Side-chain requirements of a minibinder for a bacterial ESAT-6-like protein

Target sequence: MPDVKMNYGSMEQMEKAFNKAHSQVEDSMREMKKLAQMMGDGALVGMGGDAFKAAIEQKLMKRMKVLSEKMKELEQDVRGAVQATRDGVSTAQSRFK

Starting binder, 94 residues: MLKVIKKLKKKFQKKLKKSKDPDEIIKIVIMLKFLEVVEIQLKMIKKHSKDLNKKKAKKAFEEVKKSLKIVLKDLGFDDDVDVDFDELEDEVFD

Modelled complex:
């Protein structure tokens, strides 16, 4: 069970912040993939060879995927804590009528 | 707040303005976009550490640190910058 240190409203705000951060990371990944494709298409004169462009796309996107997956793990922790808090509040409310 | 990352972004923004080499320009743009991701992730790691689970946050920080070192090297900037990872860790975890 995660160690919950926040009140309910702050946890919902944190969950929304993580959702927004995840979306921003995915947008950045798409932009970087487009930049790597521009290097592969020869749109910028003087770019390195195809092997360099392929290595950037392969290695950079791999690192971005690793970071995105780690962020998702943290987001799932937040979501679990919010759900546990919601379940506790609902139980208390039903008992107090 | 993430002064180490903000200083690093400023250094690459300055390099971008001075560069006339198309290969270097695209590498700098890629680096700046990656630093945007790093900054977002470190802010969320800090929030997770303070509010939920410091042990998981430290593991996530180590992955960001490793990735930043790798990307700096792969783009050819590892000799151009000296990132104070100890100060960065302090900024994230107080």
């Amino acid at each position: 069970m995660p160690d919950v240190k926040m009140n309910y409203g702050s946890m919902e705000q944190m969950e929304k912040a993580f959702n927004k951060a995840h979306s921003q990371v995915e947008d950045s990944m798409r932009e970087m993939k487009k930049l790597a494709q521009m290097m592969g298409d020869g749109a910028l004169v003087g770019m390195g060879g195809d092997a360099f462009k392929a290595a950037i796309e392969q290695k950079l996107m791999k690192r971005m995927k690793v970071l995105s997956e780690k962020m998702k793990e943290l987001e799932q922790d937040v979501r679990g804590a919010v759900q546990a808090t919601r379940d506790g509040v609902s139980t208390a409310q039903s008992r107090f009528k | 707040m993430l002064k180490v990352i903000k200083k690093l972004k400023k250094k690459f923004q300055k390099k971008l303005k001075k560069s006339k080499d198309p290969d270097e320009i695209i590498k700098i743009v890629i680096m700046l976009k990656f630093l945007e991701v790093v900054e977002i992730q470190l802010k969320m790691i800090k929030k997770h550490s303070k509010d939920l689970n410091k042990k998981k946050a430290k593991k996530a920080f180590e992955e960001v640190k490793k990735s930043l070192k790798i990307v700096l090297k792969d783009l050819g900037f590892d000799d151009d910058v000296d990132v104070d990872f100890d100060e960065l860790e302090d900024e994230v975890f107080d």

The site on the ESAT-6-like protein is a long, mostly helical surface. Target residues such as Met14, Phe18, Leu35, Met64, Leu67 and Met71 make it largely hydrophobic, with charges at Glu31, Arg63 and Asp77. The binder lays its second helix along this surface, supported by its third. All structures and binding outcomes described here come from computation rather than measurement. Each step mutates one binder residue of the incumbent, the best design so far.

1. Ser67→Ala, in the third helix, is disfavored by the calculation. Serine hydrogen-bonds to target Arg63 and lies against Arg63 and Leu67. With alanine, the binder cannot be placed reliably on the target. Loss of the hydroxyl may be responsible, and the starting design remains the incumbent.

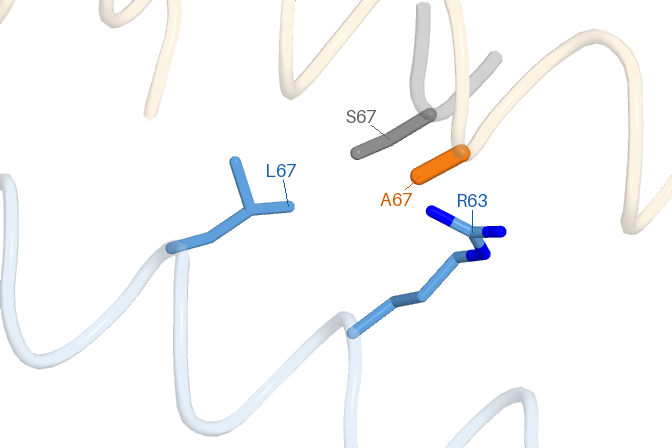
Ser67→Ala beside target Arg63 and Leu67, with the old side chain gray, the new one orange and target residues blue. Only one of the repeated predictions is pictured each time, with dashes for its possible hydrogen bonds; the description keeps to bonds found in a majority of the models.

2. Ser67→Glu is predicted to bind more weakly and is discarded. Glutamate could in principle pair with target Arg63, yet the binding arrangement again becomes uncertain. Together with the alanine result, this suggests that the position suits a side chain that is both small and polar.

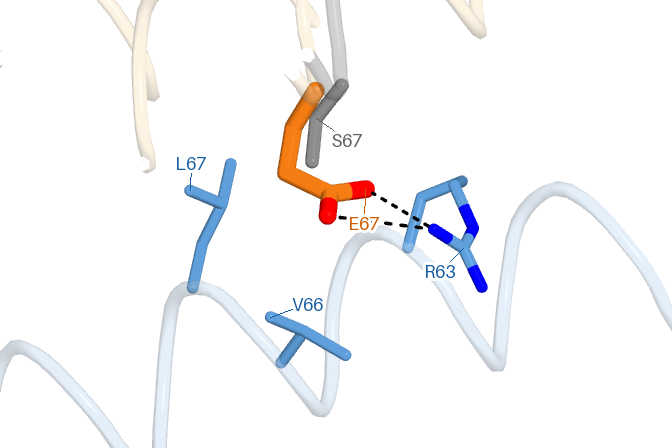
Ser67→Glu with target Arg63, Val66 and Leu67.

3. His48→Tyr, in the second helix, is favored by the calculation and becomes the incumbent. Tyrosine retains histidine's contacts with target Phe18, Leu74 and Asp77, exchanges Met14 for Val78, and adds a hydrogen bond to Asp77. A larger ring tipped with a hydroxyl plausibly suits this hydrophobic patch with an acidic edge. Nearby, binder Lys56 gains target Leu74, while binder Lys47 loses Met14.

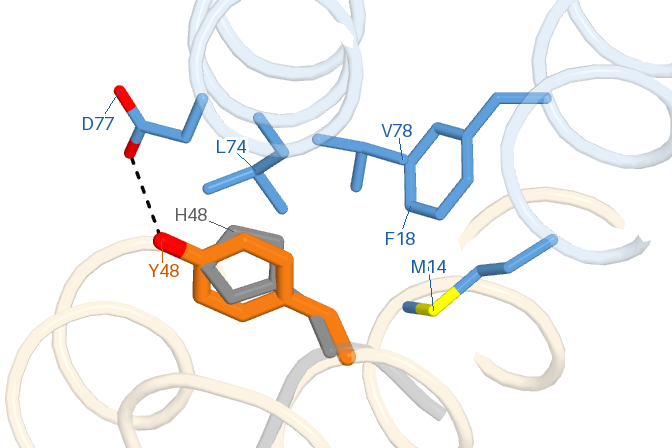
His48→Tyr among target Met14, Phe18, Leu74, Asp77 and Val78.

4. Lys56→Gln, in the third helix, leaves predicted binding about the same. Lysine forms salt bridges with target Glu73 and Asp77 and rests on Leu74, whereas glutamine only grazes Asp77. These charge pairs apparently contribute little, perhaps because water competes for them. The incumbent keeps lysine.

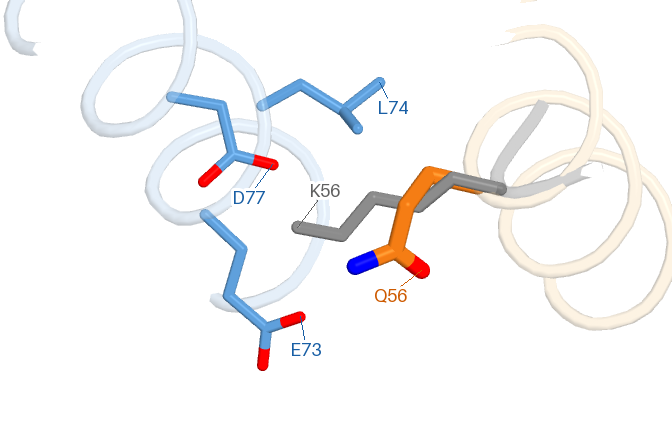
Lys56→Gln near target Glu73, Leu74 and Asp77.

5. The calculation disfavors Glu36→Pro, and it is dropped. Glutamate merely brushes target Ser28, and proline makes no lasting contact, so little is lost directly. More probably, proline, which lacks a backbone amide hydrogen, disturbs the second helix that carries most of the interface.

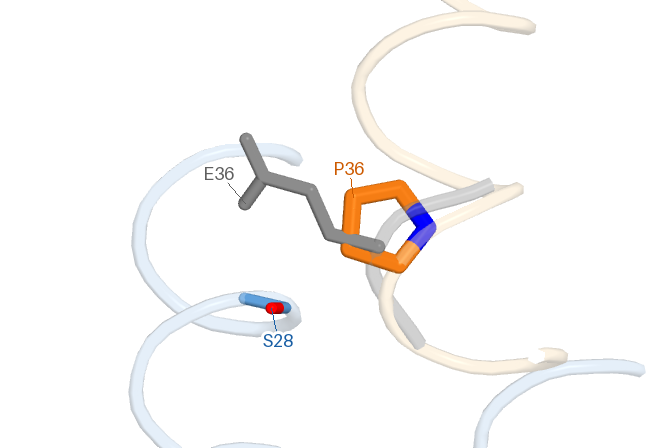
Glu36→Pro opposite target Ser28.

6. With Met44→Leu, in the second helix, the binder is predicted to bind more tightly, and the mutation is carried forward. Leucine keeps methionine's contacts with target Ala17, Phe18 and Ala21, while Met71 passes to binder Ile45. Binder Lys33 gains packing against Glu31 and Leu35, although Tyr48 loses Phe18 and Lys56 loses some packing. The shorter, less flexible leucine may fit the alanine-lined surface better, but these mixed changes give no single cause.

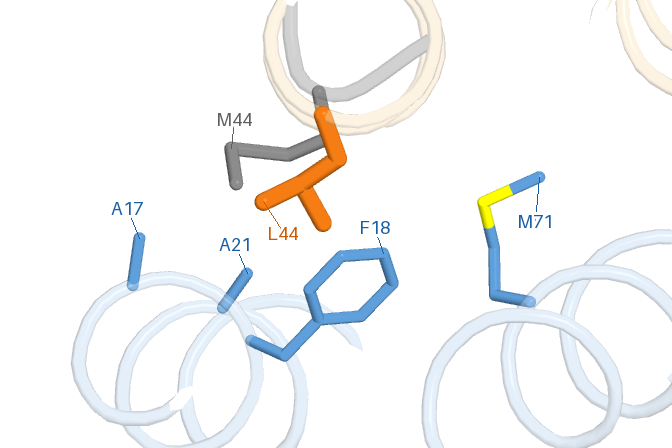
Met44→Leu with target Ala17, Phe18, Ala21 and Met71.

7. Gln41→Leu is neither favored nor disfavored, so glutamine stays. Both residues lie against target Leu67 and Met71 from the second helix. Elsewhere, binder Ile30 gains target Ala36, Ile45 loses Met71, and Lys66 is no longer near the like-charged Arg63. Greater hydrophobicity here brings no evident net benefit.

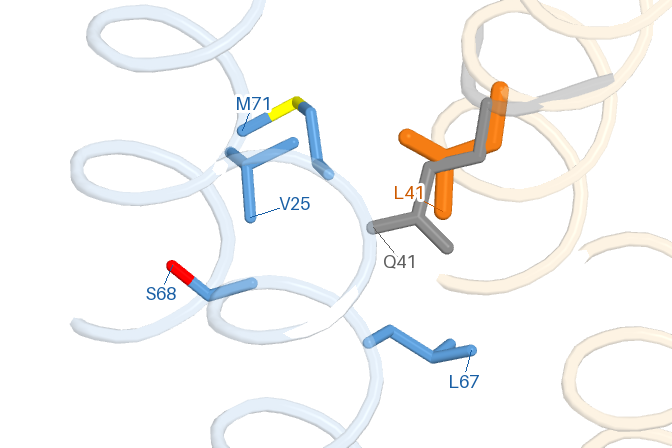
Gln41→Leu among target Val25, Leu67, Ser68 and Met71.

8. Val29→Phe makes no clear difference to the prediction and is not retained. Like valine, the ring meets only target Leu35, and binder Lys33 loses its own contact with that residue. This part of the second helix seems to tolerate bulk without offering it a new partner.

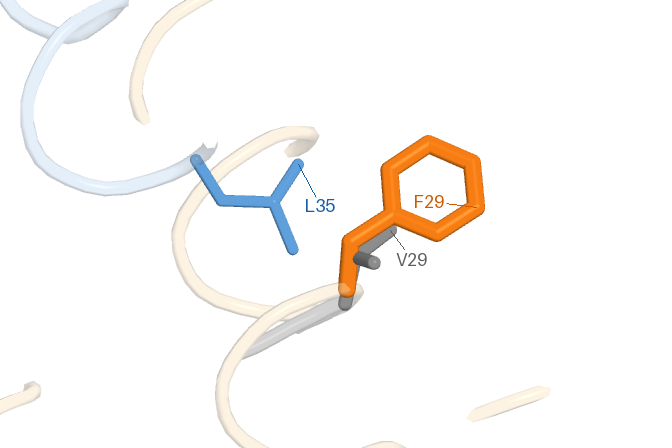
Val29→Phe against target Leu35.

9. Leu44→Trp is strongly disfavored by the calculation, and leucine remains. Leucine sits against target Ala17, Phe18 and Ala21, but with tryptophan no dependable complex emerges. A space that accepts methionine or leucine is probably too tight for a rigid double ring.

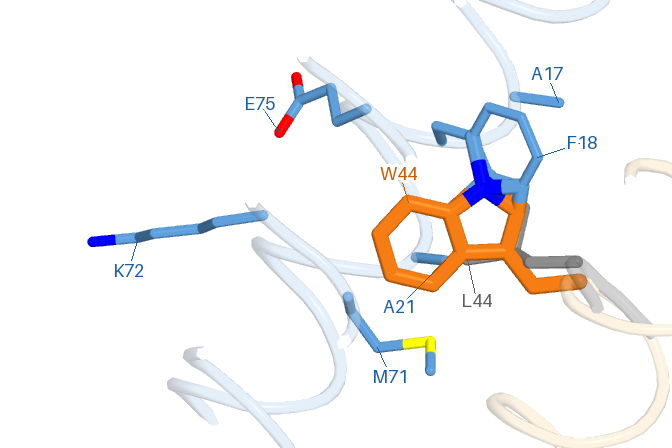
Leu44→Trp with target Ala17, Phe18, Ala21 and Met71.

10. Predicted binding is essentially unchanged by Val37→Ile, and the incumbent stands. In the middle of the second helix, isoleucine preserves the contact with target Met64 and trades Val25 for Ser28. The extra carbon appears to shift the packing without improving it.

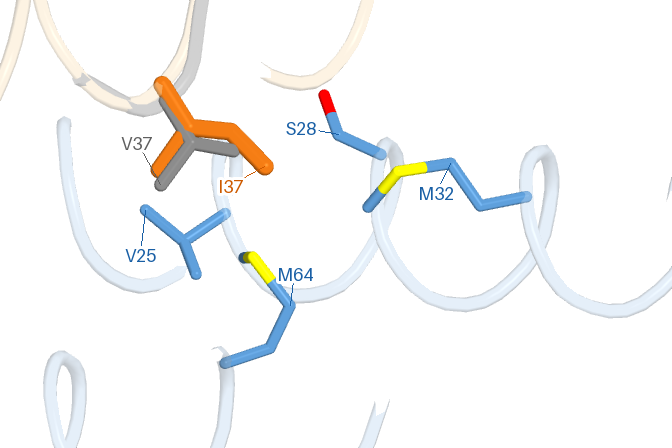
Val37→Ile among target Val25, Ser28, Met32 and Met64.

11. Phe34→Tyr, also in the second helix, is predicted to bind far more weakly and is rejected. Phenylalanine contacts target Met64 and Leu67, and tyrosine keeps only Met64. In the third helix, binder Glu63 loses target Val66, and Ser67 loses its hydrogen bond to Arg63. The added hydroxyl probably finds neither room nor a partner in these nonpolar surroundings, unsettling the neighboring contacts.

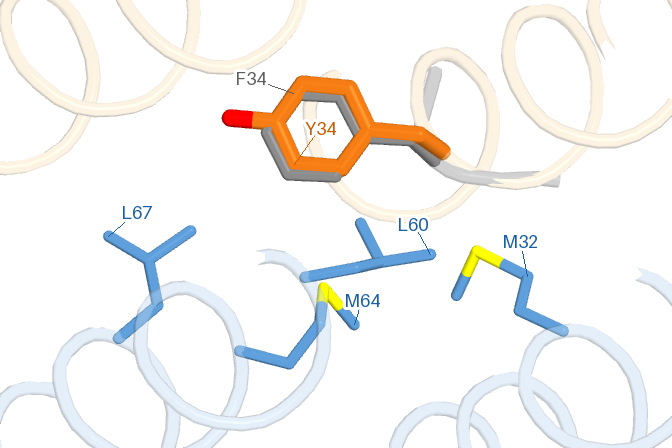
Phe34→Tyr among target Met32, Leu60, Met64 and Leu67.

12. The calculation is indifferent to Lys33→Arg, so lysine is kept. Arginine maintains the salt bridge to target Glu31 and the packing against Glu31 and Met32. It gives up Leu35, while binder Ile30 gains Ala36. Either long, positive side chain seems adequate here.

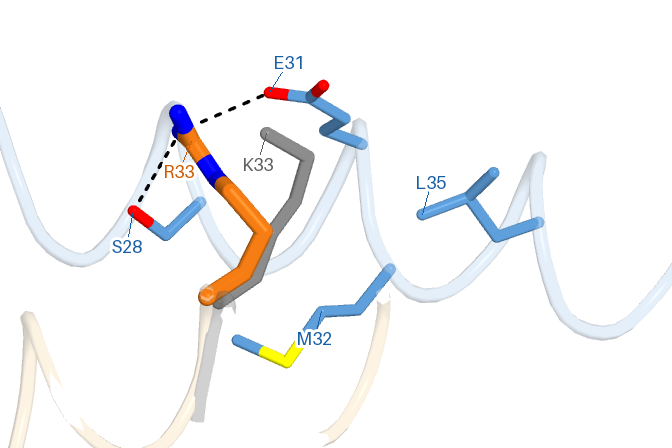
Lys33→Arg with target Glu31, Met32 and Leu35.

13. Leu52→Arg, at the end of the second helix, is predicted to bind more tightly and yields a new incumbent. Leucine touches target Met11 and Val78. Arginine keeps Met11, forms a salt bridge with Asp77, and hydrogen-bonds to the backbone of Lys5 in the target's N-terminal loop, including through its own backbone. Binder Tyr48 also gains Met14. Arginine's reach and charge plausibly let it link the loop to the helical surface.

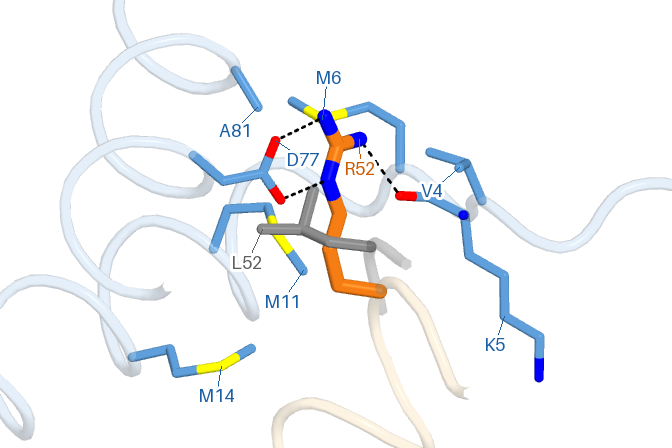
Leu52→Arg with target Lys5, Met11, Met14 and Asp77.

14. Ile70→Gln, in the third helix, has a roughly neutral predicted effect and is set aside. Isoleucine rests on target Arg63, which glutamine scarcely reaches. Binder Ser67 also loses its hydrogen bond to Arg63, so that bond alone is unlikely to explain the preference for serine.

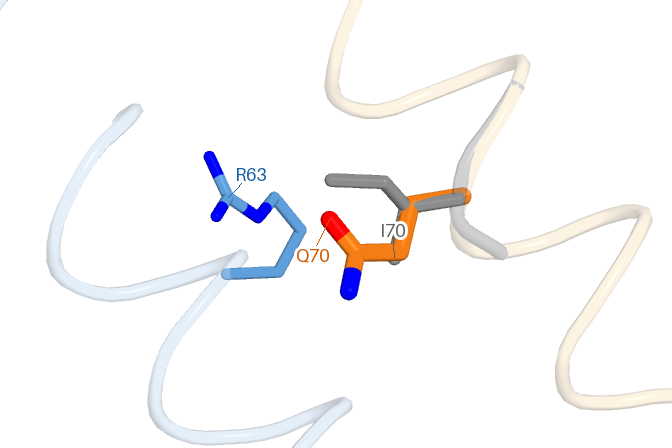
Ile70→Gln beside target Arg63.

15. Asp23→Ala leaves the prediction level with the incumbent and is not adopted. At the start of the second helix, aspartate touches target Met39, whereas alanine touches Leu44 in the same loop region. The negative charge appears dispensable.

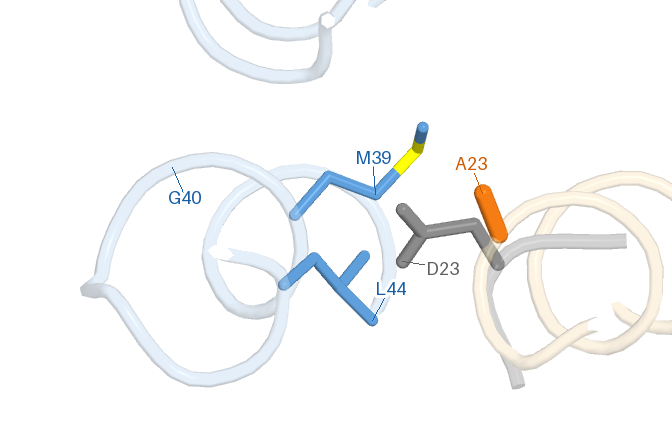
Asp23→Ala near target Met39, Gly40 and Leu44.

16. For Asp23→Leu, predicted binding is again about the same, and aspartate stays. Leucine keeps target Met39 and adds Phe52, a chemically sensible pairing that brings no clear gain. This edge of the interface seems to discriminate little among the side chains tried.

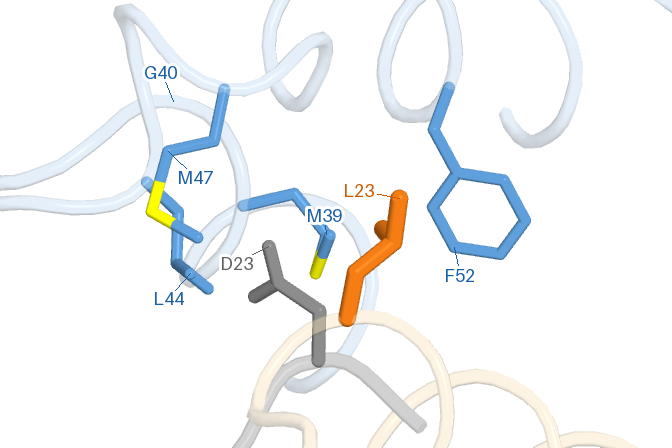
Asp23→Leu with target Met39, Leu44, Met47 and Phe52.

17. Arg52→Tyr is disfavored by the calculation, leaving arginine in place. Tyrosine lies against target Met11, Asp77 and Ala81, but loses the salt bridge to Asp77 and the hydrogen bonds to the Lys5 backbone. Since leucine also lacks these, arginine's advantage probably comes from polar interactions rather than bulk.

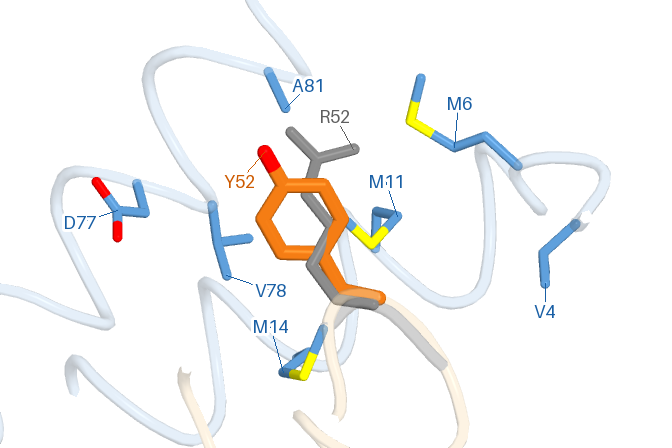
Arg52→Tyr with target Met11, Asp77, Val78 and Ala81.

The best design overall is the incumbent from step 13, which carries His48→Tyr, Met44→Leu and Leu52→Arg. It is predicted to bind far more tightly than the starting design, with a confidently modelled interface.

Final binder: MLKVIKKLKKKFQKKLKKSKDPDEIIKIVIMLKFLEVVEIQLKLIKKYSKDRNKKKAKKAFEEVKKSLKIVLKDLGFDDDVDVDFDELEDEVFD

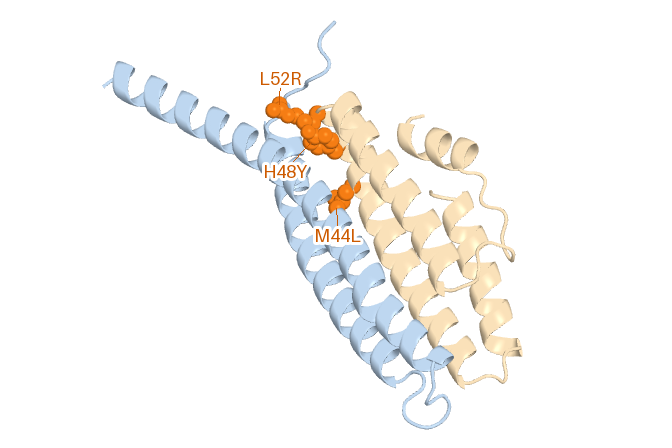
The final complex, with the target pale blue, the binder pale orange and the side chains that differ from the start shown as orange spheres.

For this target, the predictions favor an unbroken helix presenting closely fitted hydrophobic side chains, with polar anchors at one end. Binder position 34 prefers phenylalanine against target Met64 and Leu67, and position 44 a medium-sized aliphatic residue, leucine, against Ala17, Phe18 and Ala21. Around target Asp77, the favored residues are tyrosine at 48, which combines packing with a hydrogen bond, and arginine at 52, which supplies a salt bridge and engages the Lys5 backbone. Position 67 does best with the small, polar serine beside target Arg63.

Binder positions 23, 29, 33, 37, 41, 56 and 70 tolerate the mutations tried without a clear predicted gain. The predictions argue against a ring hydroxyl at 34, proline at 36, tryptophan-sized bulk at 44, exchanging the arginine at 52 for an uncharged ring, and alanine or glutamate at 67.